Designing a minibinder against nitroreductase

Target, nitroreductase: MSTHSRAMTRTGNRIGVWMYRALGGRLSSGSRSVTVLLLTSPGRRTGRPRSTCVRYLKTADGFVVWGTGSGAPHDPDWFKNLRAAPTAQVQIRDRHLRVWPHEVTGPDRDAMWRDVVLAAAPEVAKYATKAGRTIPIAVLVPIDGNSG

Starting binder: NDEDDIDVKGLFTEEQKEINLKMGEELLDDYEKNGVKNLSKKQAKTLMKIVKIMIQIIKAMEQGSPKYKKLAKRLKKLLKKLSEWDEELKEMQ

Folding the sequences together gives this model.
Amino acid sequence: MSTHSRAMTRTGNRIGVWMYRALGGRLSSGSRSVTVLLLTSPGRRTGRPRSTCVRYLKTADGFVVWGTGSGAPHDPDWFKNLRAAPTAQVQIRDRHLRVWPHEVTGPDRDAMWRDVVLAAAPEVAKYATKAGRTIPIAVLVPIDGNSG
Amino acid sequence: NDEDDIDVKGLFTEEQKEINLKMGEELLDDYEKNGVKNLSKKQAKTLMKIVKIMIQIIKAMEQGSPKYKKLAKRLKKLLKKLSEWDEELKEMQ
């Protein structure tokens, strides 16, 4: 596994973060074909904030995100960081929220993948096929969101 | 020699390309109408150059054109400015 490839990918991710912040998250509100949030969680090894743009779907339970990793054979680093984090931060449009990440597993993950993710974003199925692994799913639940 | 390689083929994963191209296209379109009010004039100018070069690099790679290599050198120079501005960007929220 190449360390220089990972370093360049982190550099390229910075472009996306800057674009998202420059748009003030308008992409997620101004385009109905793709909704994107800016996810920030502590790096699981360094503790330093790690930000990335990920697609999401809004549900009654929170924001659904998934780790296709463009079909890589391992879960993406941002999902591994999220999995290890007690809380994370998201920006959606002009809102900044703290969230509890809840990974969905087993039959519930399978149902959510089929009925929520693929129903709304059928084009990501190719990445699951390429990856050859079970794609992890998390629901991001707002902390200061209403108990109702 | 294996650290900070300037080879831009690894800049984005395929899913990041899809997201970042869409954001780049929307940002260029929005810039003409509304400007980029979240950034200083200098930051906005630099970001627009980065976005245009990013799109040109991806198109050149899809066409098999070697001119992405010259564009990649320009991009690397501009990306250094982004790392300098990360602290300032936090204050724009």

Nothing here was measured in an assay; all structures and effects on binding are a model's predictions.

Step 1. The replacement is binder methionine 23 to glutamate. The methionine packs against target Gly16, Met19, Tyr20, Leu27 and Cys53. Probably, this leaves the binder holding the target far less tightly. No reliable pose emerges, likely because a charge is costly to bury in this largely nonpolar pocket.

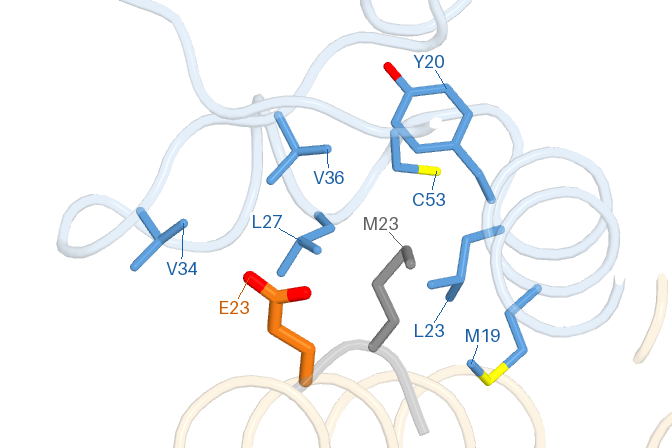
Methionine 23 to glutamate, laid onto the parent's pose near target Met19, Tyr20 and Leu27, with the old side chain gray, the new one orange and target residues blue. Throughout, dashed lines are the polar contacts of just the one model drawn; a bond that most other predictions lack is treated as absent in the text.

Step 2. Binder leucine 11 goes to glutamine and leucine 47 to lysine. The first rests on target Met8 and Gly12, the second on target Trp18. The predicted effect on binding is strongly negative. The model cannot place the binder with confidence. Both replacements put polar groups at nonpolar contacts, so either could be responsible.

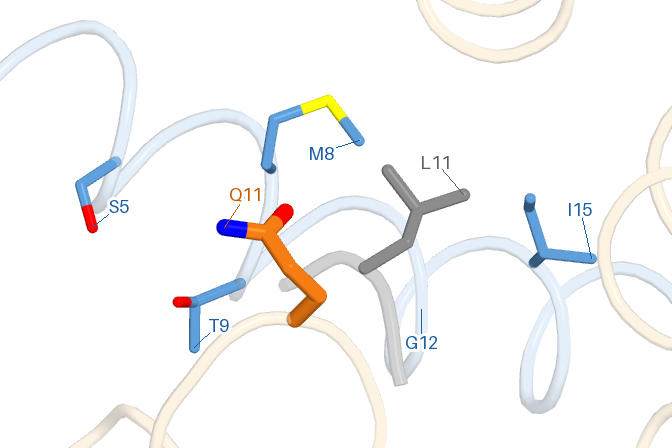
Leucine 11 to glutamine, with target Met8, Thr9 and Gly12.

Step 3. Next is binder asparagine 20 to isoleucine, at a site in the first helix that lies against target Met19. Versus the parent sequence, the variant is predicted to bind worse. Isoleucine still meets Met19, but binder Met54 moves from that residue to target Ile15. A side chain branched near the backbone may fit poorly here.

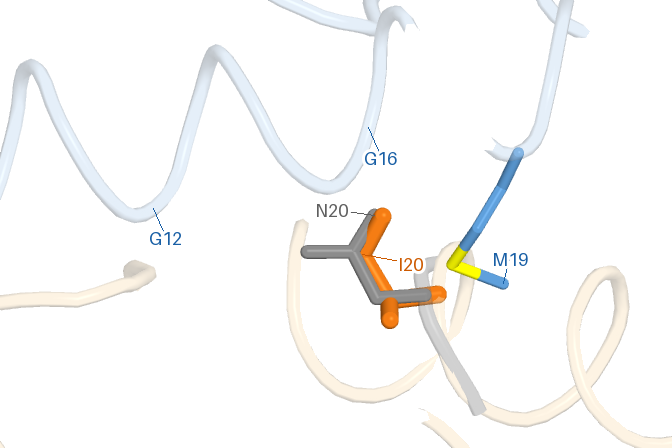
Asparagine 20 to isoleucine, with target Gly12, Gly16 and Met19.

Step 4. We change binder aspartate 7 to asparagine, in the opening loop, where it only grazes target Met8. Probably, the binder now holds the target more tightly, and this becomes the parent sequence. Asparagine also just grazes Met8, while binder Asp30 loses its salt bridge to target Arg26 and binder Leu39 leaves target Ala22. These contacts do not explain the gain.

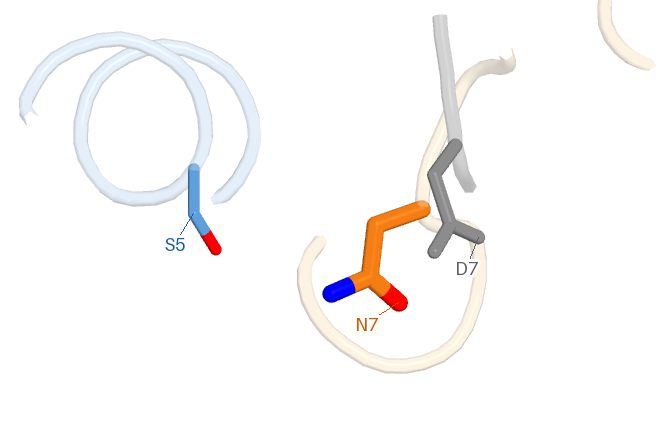
Aspartate 7 to asparagine, with target Ser5.

Step 5. The replacement is binder leucine 75 to valine, in the third helix, where leucine packs against target Ile15. The modelled effect on binding is negative. Valine makes no lasting target contact, and binder Glu15 loses a hydrogen bond to target Ser70. The shorter side chain probably cannot reach Ile15.

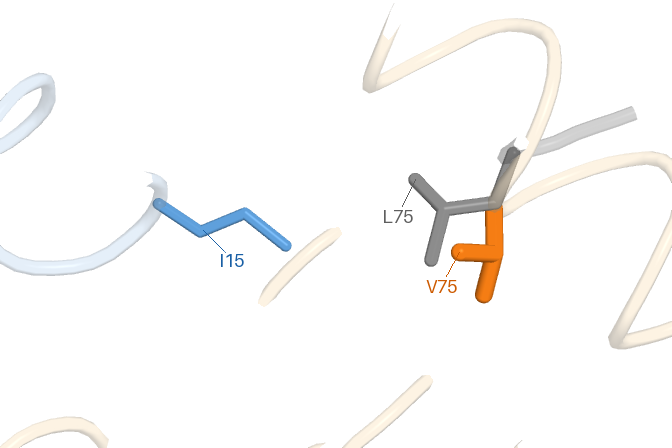
Leucine 75 to valine, with target Ile15.

Step 6. Binder glutamate 15 goes to tyrosine and aspartate 86 to glutamate. Glu15 hydrogen-bonds to target Thr68 and Ser70 and lies against target Tyr127; Asp86 forms a salt bridge with target Arg14 and a hydrogen bond with target Trp18. Against the parent sequence, the pair is predicted to bind worse. Tyrosine gives up the Glu15 contacts and rests on target Arg55, while Glu86 keeps the salt bridge but merely packs on Trp18. Lost hydrogen bonds at either site could account for the result.

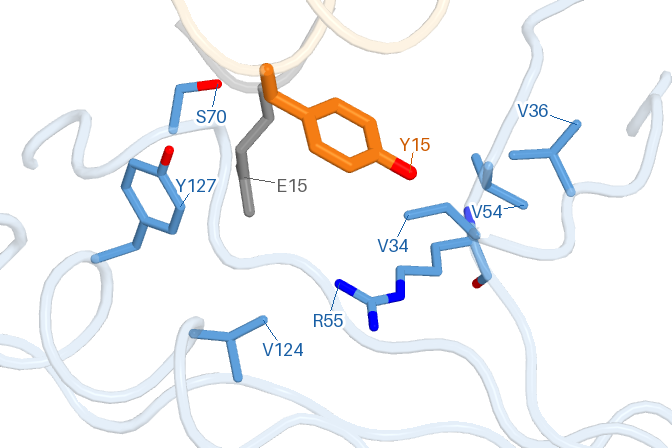
Glutamate 15 to tyrosine, with target Arg55, Ser70 and Tyr127.

Step 7. Binder aspartate 30 goes to asparagine and asparagine 38 to serine. Asp30 now only brushes target Arg26 and Gly30, and Asn38 has no stable target contact. Probably, the pair tightens binding, and both replacements enter the parent sequence. Asn30 brushes Arg26, and Ser38 brushes target Arg21 and Ala22. Binder Glu14 gains a backbone hydrogen bond to target Ser70, and binder Glu26 trades its bond to target Ser33 for one to the Ser28 backbone. The benefit may be indirect and cannot be assigned to either replacement.

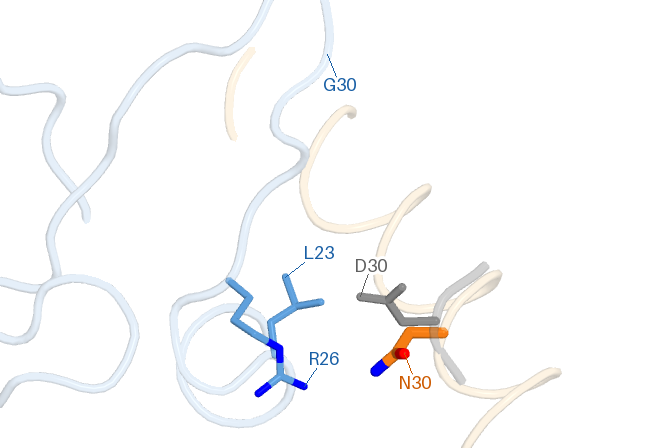
Aspartate 30 to asparagine, with target Leu23, Arg26 and Gly30.

Step 8. Now take binder leucine 47 to isoleucine, in the second helix, where leucine sits against target Trp18. The computed effect on binding is strongly negative. Isoleucine still touches Trp18, but the pose shifts: binder Met23 leaves target Leu23, and binder Leu27 leaves target Ala22. The site seems to need leucine's shape as well as its hydrophobicity.

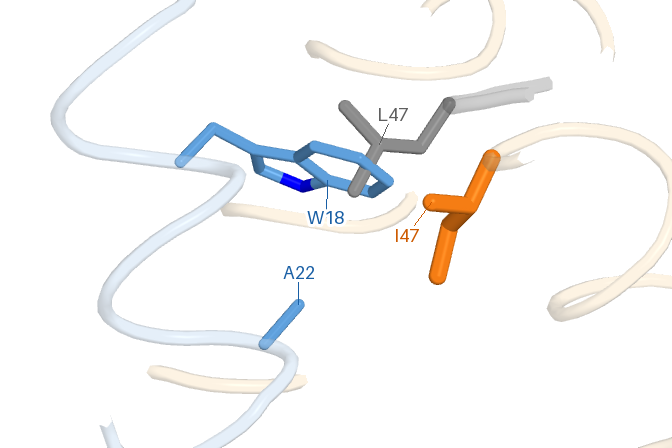
Leucine 47 to isoleucine, with target Trp18 and Ala22.

Step 9. The replacement is binder valine 36 to phenylalanine, in a loop resting on target Ala22. Versus the parent sequence, it is expected to bind far worse. The ring keeps that contact, while binder Leu82 loses target Ile15. It may be too bulky, though the contacts hardly explain so large a drop.

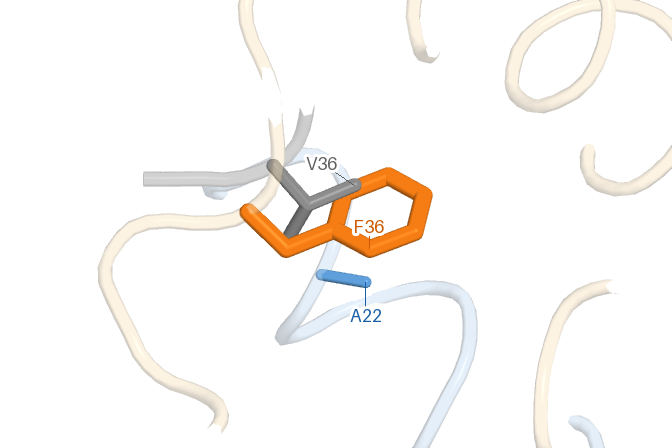
Valine 36 to phenylalanine, with target Ala22.

Step 10. We change binder asparagine 20, which lies against target Met19, to threonine. Probably, this leaves binding much weaker. Threonine scarcely reaches Met19, binder Gly10 and Leu11 lose contacts with target Thr9 and Met8, and binder Glu15 loses a hydrogen bond to target Ser70. Like isoleucine, threonine branches near the backbone, which suggests that polarity cannot substitute for asparagine's shape.

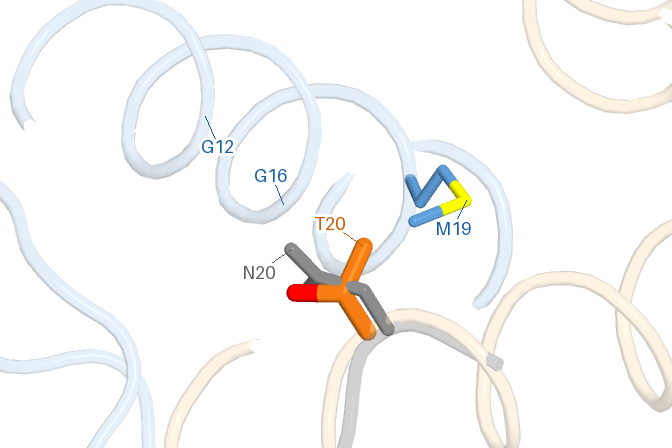
Asparagine 20 to threonine, with target Gly12, Gly16 and Met19.

Step 11. Next is binder leucine 89 to valine, in the fourth helix, where leucine touches target Trp18. The predicted effect on binding is about neutral, and the parent sequence stays. Valine keeps the contact, and binder Gln16 and Glu26 gain hydrogen bonds to target Asn13 and Ser28, respectively. A smaller nonpolar group apparently suffices.

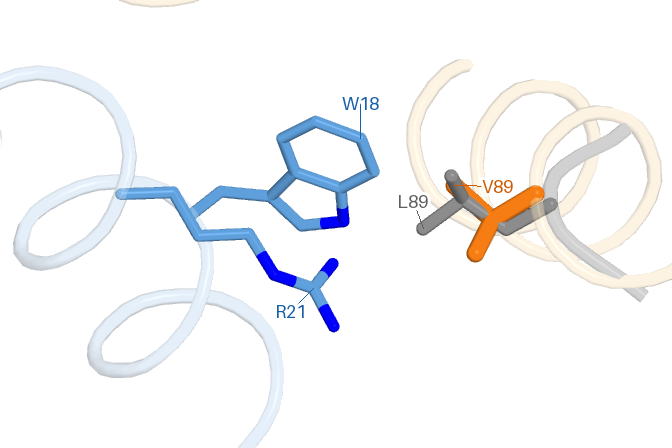
Leucine 89 to valine, with target Trp18 and Arg21.

Step 12. Binder glycine 10 goes to aspartate and serine 38 to glutamate. Gly10 hydrogen-bonds through its backbone to target Thr9, and Ser38 skims target Arg21 and Ala22. Versus the parent sequence, the pair is predicted to bind about equally well, and it is not kept. Asp10 retains the backbone bonding and adds a hydrogen bond to target Ser5; Glu38 skims target Arg21 and Gly24. These peripheral sites may be tolerant, or their effects may cancel.

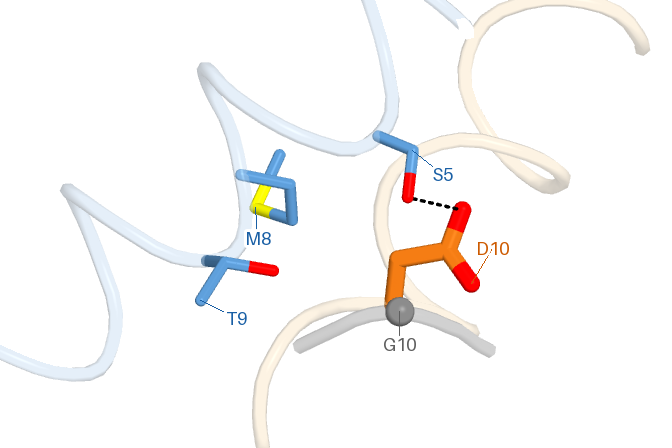
Glycine 10 to aspartate, with target Ser5, Met8 and Thr9.

Step 13. The replacement is binder asparagine 20 to glycine, again at the contact with target Met19. Probably, the binder holds the target far less tightly. No dependable pose is found. Glycine removes the side chain and can loosen a helix; all the replacements here suggest that asparagine's particular fit matters.

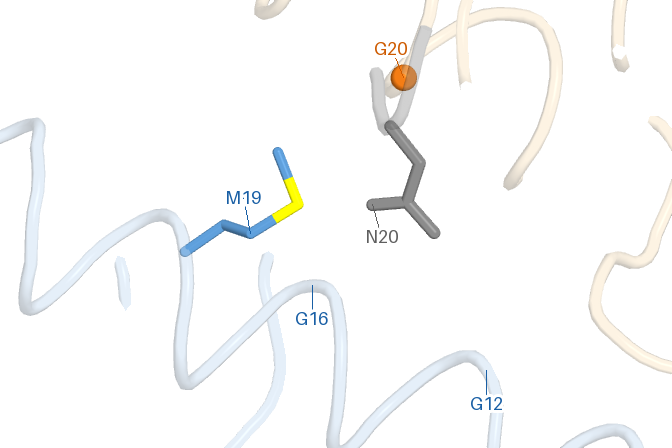
Asparagine 20 to glycine, with target Gly12, Gly16 and Met19.

Step 14. Binder leucine 11 goes to phenylalanine and methionine 54 to proline. Leu11 covers target Met8, Thr11 and Gly12, and Met54 packs against target Met19. The modelled effect on binding is strongly negative. The pose shifts, Phe11 retains only Met8, Pro54 meets target Ile15, and binder Glu14 and Glu15 lose hydrogen bonds to target Ser70. Proline may distort the second helix, or the ring may fit badly; this step cannot separate them.

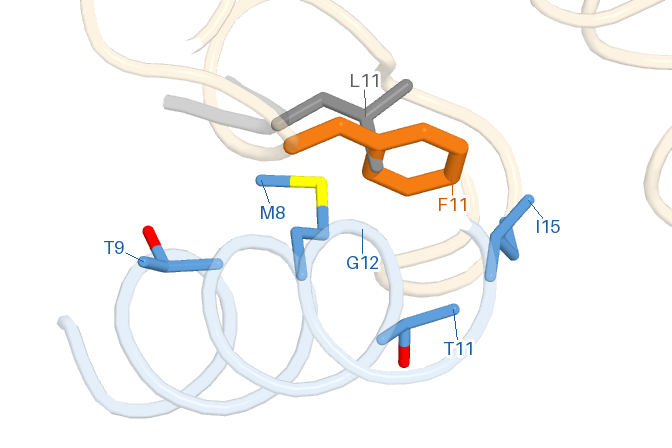
Leucine 11 to phenylalanine, with target Met8, Thr11 and Gly12.

Step 15. Consider binder lysine 22 to isoleucine, in the first helix. Lysine makes only glancing contact with target Ser28, Arg32, Ser33 and Val34. Against the parent sequence, the variant is predicted to bind better, and it becomes the new parent. Ile22 packs on target Leu27, binder Glu26 gains contacts with target Leu23 and Ser28, and binder Gln43 reaches target Trp18, though binder Leu82 and Ser83 lose contacts. Exchanging a loosely placed charge for a nonpolar side chain probably extends the hydrophobic patch around binder Met23.

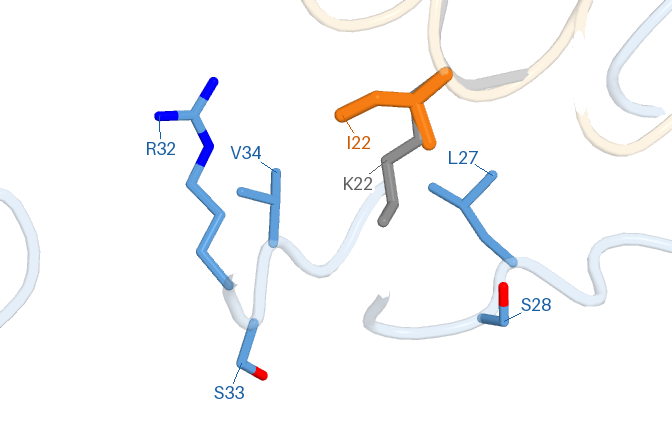
Lysine 22 to isoleucine, with target Leu27, Ser28, Arg32, Ser33 and Val34.

Step 16. We change binder lysine 49 to leucine, at a second-helix site with no persistent target contact. Probably, this weakens binding. Leucine makes no such contact either. Binder Leu75 and Leu82 gain packing on target Ile15, but binder Gln43 and Asp86 stop packing on target Trp18, and binder Glu88 loses its salt bridge to target Arg10. The cause is unclear and presumably indirect.

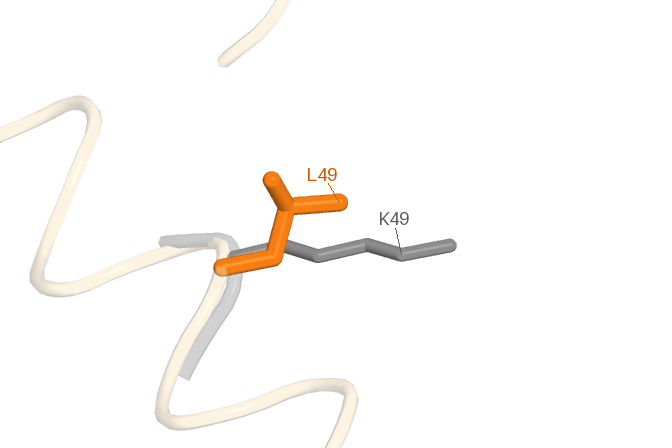
Lysine 49 to leucine, with no target residue near enough to draw.

Step 17. Binder leucine 28 goes to alanine and tyrosine 31 to histidine. Both lie in the first helix, and neither steadily touches the target. The predicted effect on binding is strongly negative. The new residues also lack stable contacts, while binder Ile6, Gln43 and Glu88 lose interactions with target Met8, Trp18 and Arg10, respectively. One or both original side chains may support the binder's own fold.

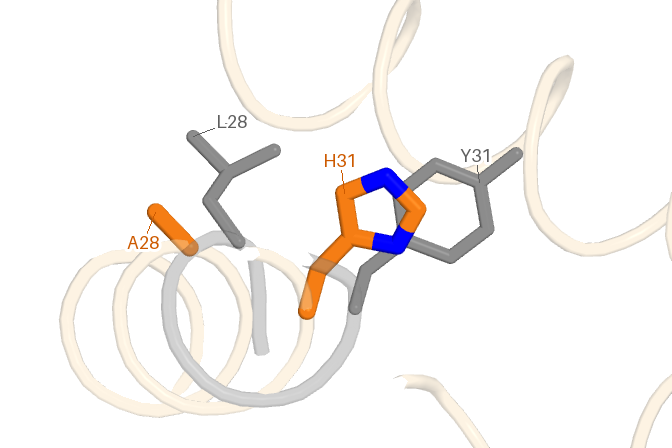
Leucine 28 to alanine and tyrosine 31 to histidine, with no target residue near enough to draw.

The best design comes from step 15 and carries aspartate 7 to asparagine, lysine 22 to isoleucine, aspartate 30 to asparagine and asparagine 38 to serine. It is predicted to bind far better than the start, with a confidently modelled interface.

Final binder: NDEDDINVKGLFTEEQKEINLIMGEELLDNYEKNGVKSLSKKQAKTLMKIVKIMIQIIKAMEQGSPKYKKLAKRLKKLLKKLSEWDEELKEMQ

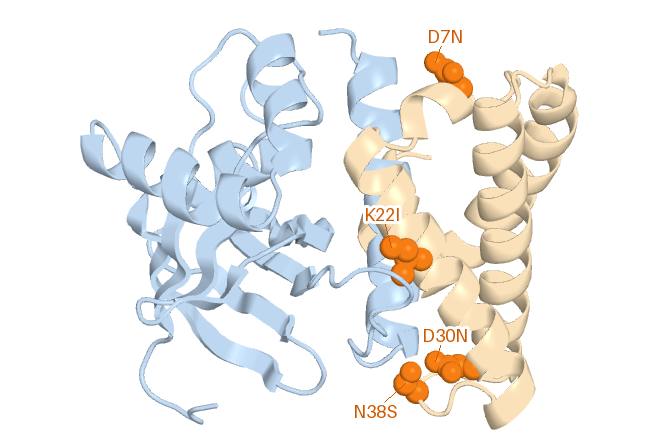
The final complex, with the target pale blue, the binder pale orange and side chains that differ from the start as orange spheres.

The predictions favor a closely fitted nonpolar surface along the target's first helix and the loop after it. Binder Met23 fills the pocket around target Met19, Tyr20 and Leu27, with binder Ile22 and Leu27 beside it. Binder Leu11 covers target Met8 and Gly12, and binder Leu47 meets target Trp18. The binder is best served by asparagine at 20, a compact valine at 36 and leucine's reach at 75, whereas 89 accepts a smaller nonpolar residue.

Around this surface, the favored design keeps polar anchors: binder Glu15 at target Thr68 and Ser70, binder Asp86 at target Arg14 and Trp18, and binder Glu88 and Glu91 against the target's arginines, including Arg10. The predictions argue against burying charge at binder position 23, branching near the backbone at 20 or 47, glycine at 20 and a large ring at 36. They also advise care with binder Lys49 and the Leu28 and Tyr31 pair, which appear to matter without steadily touching the target.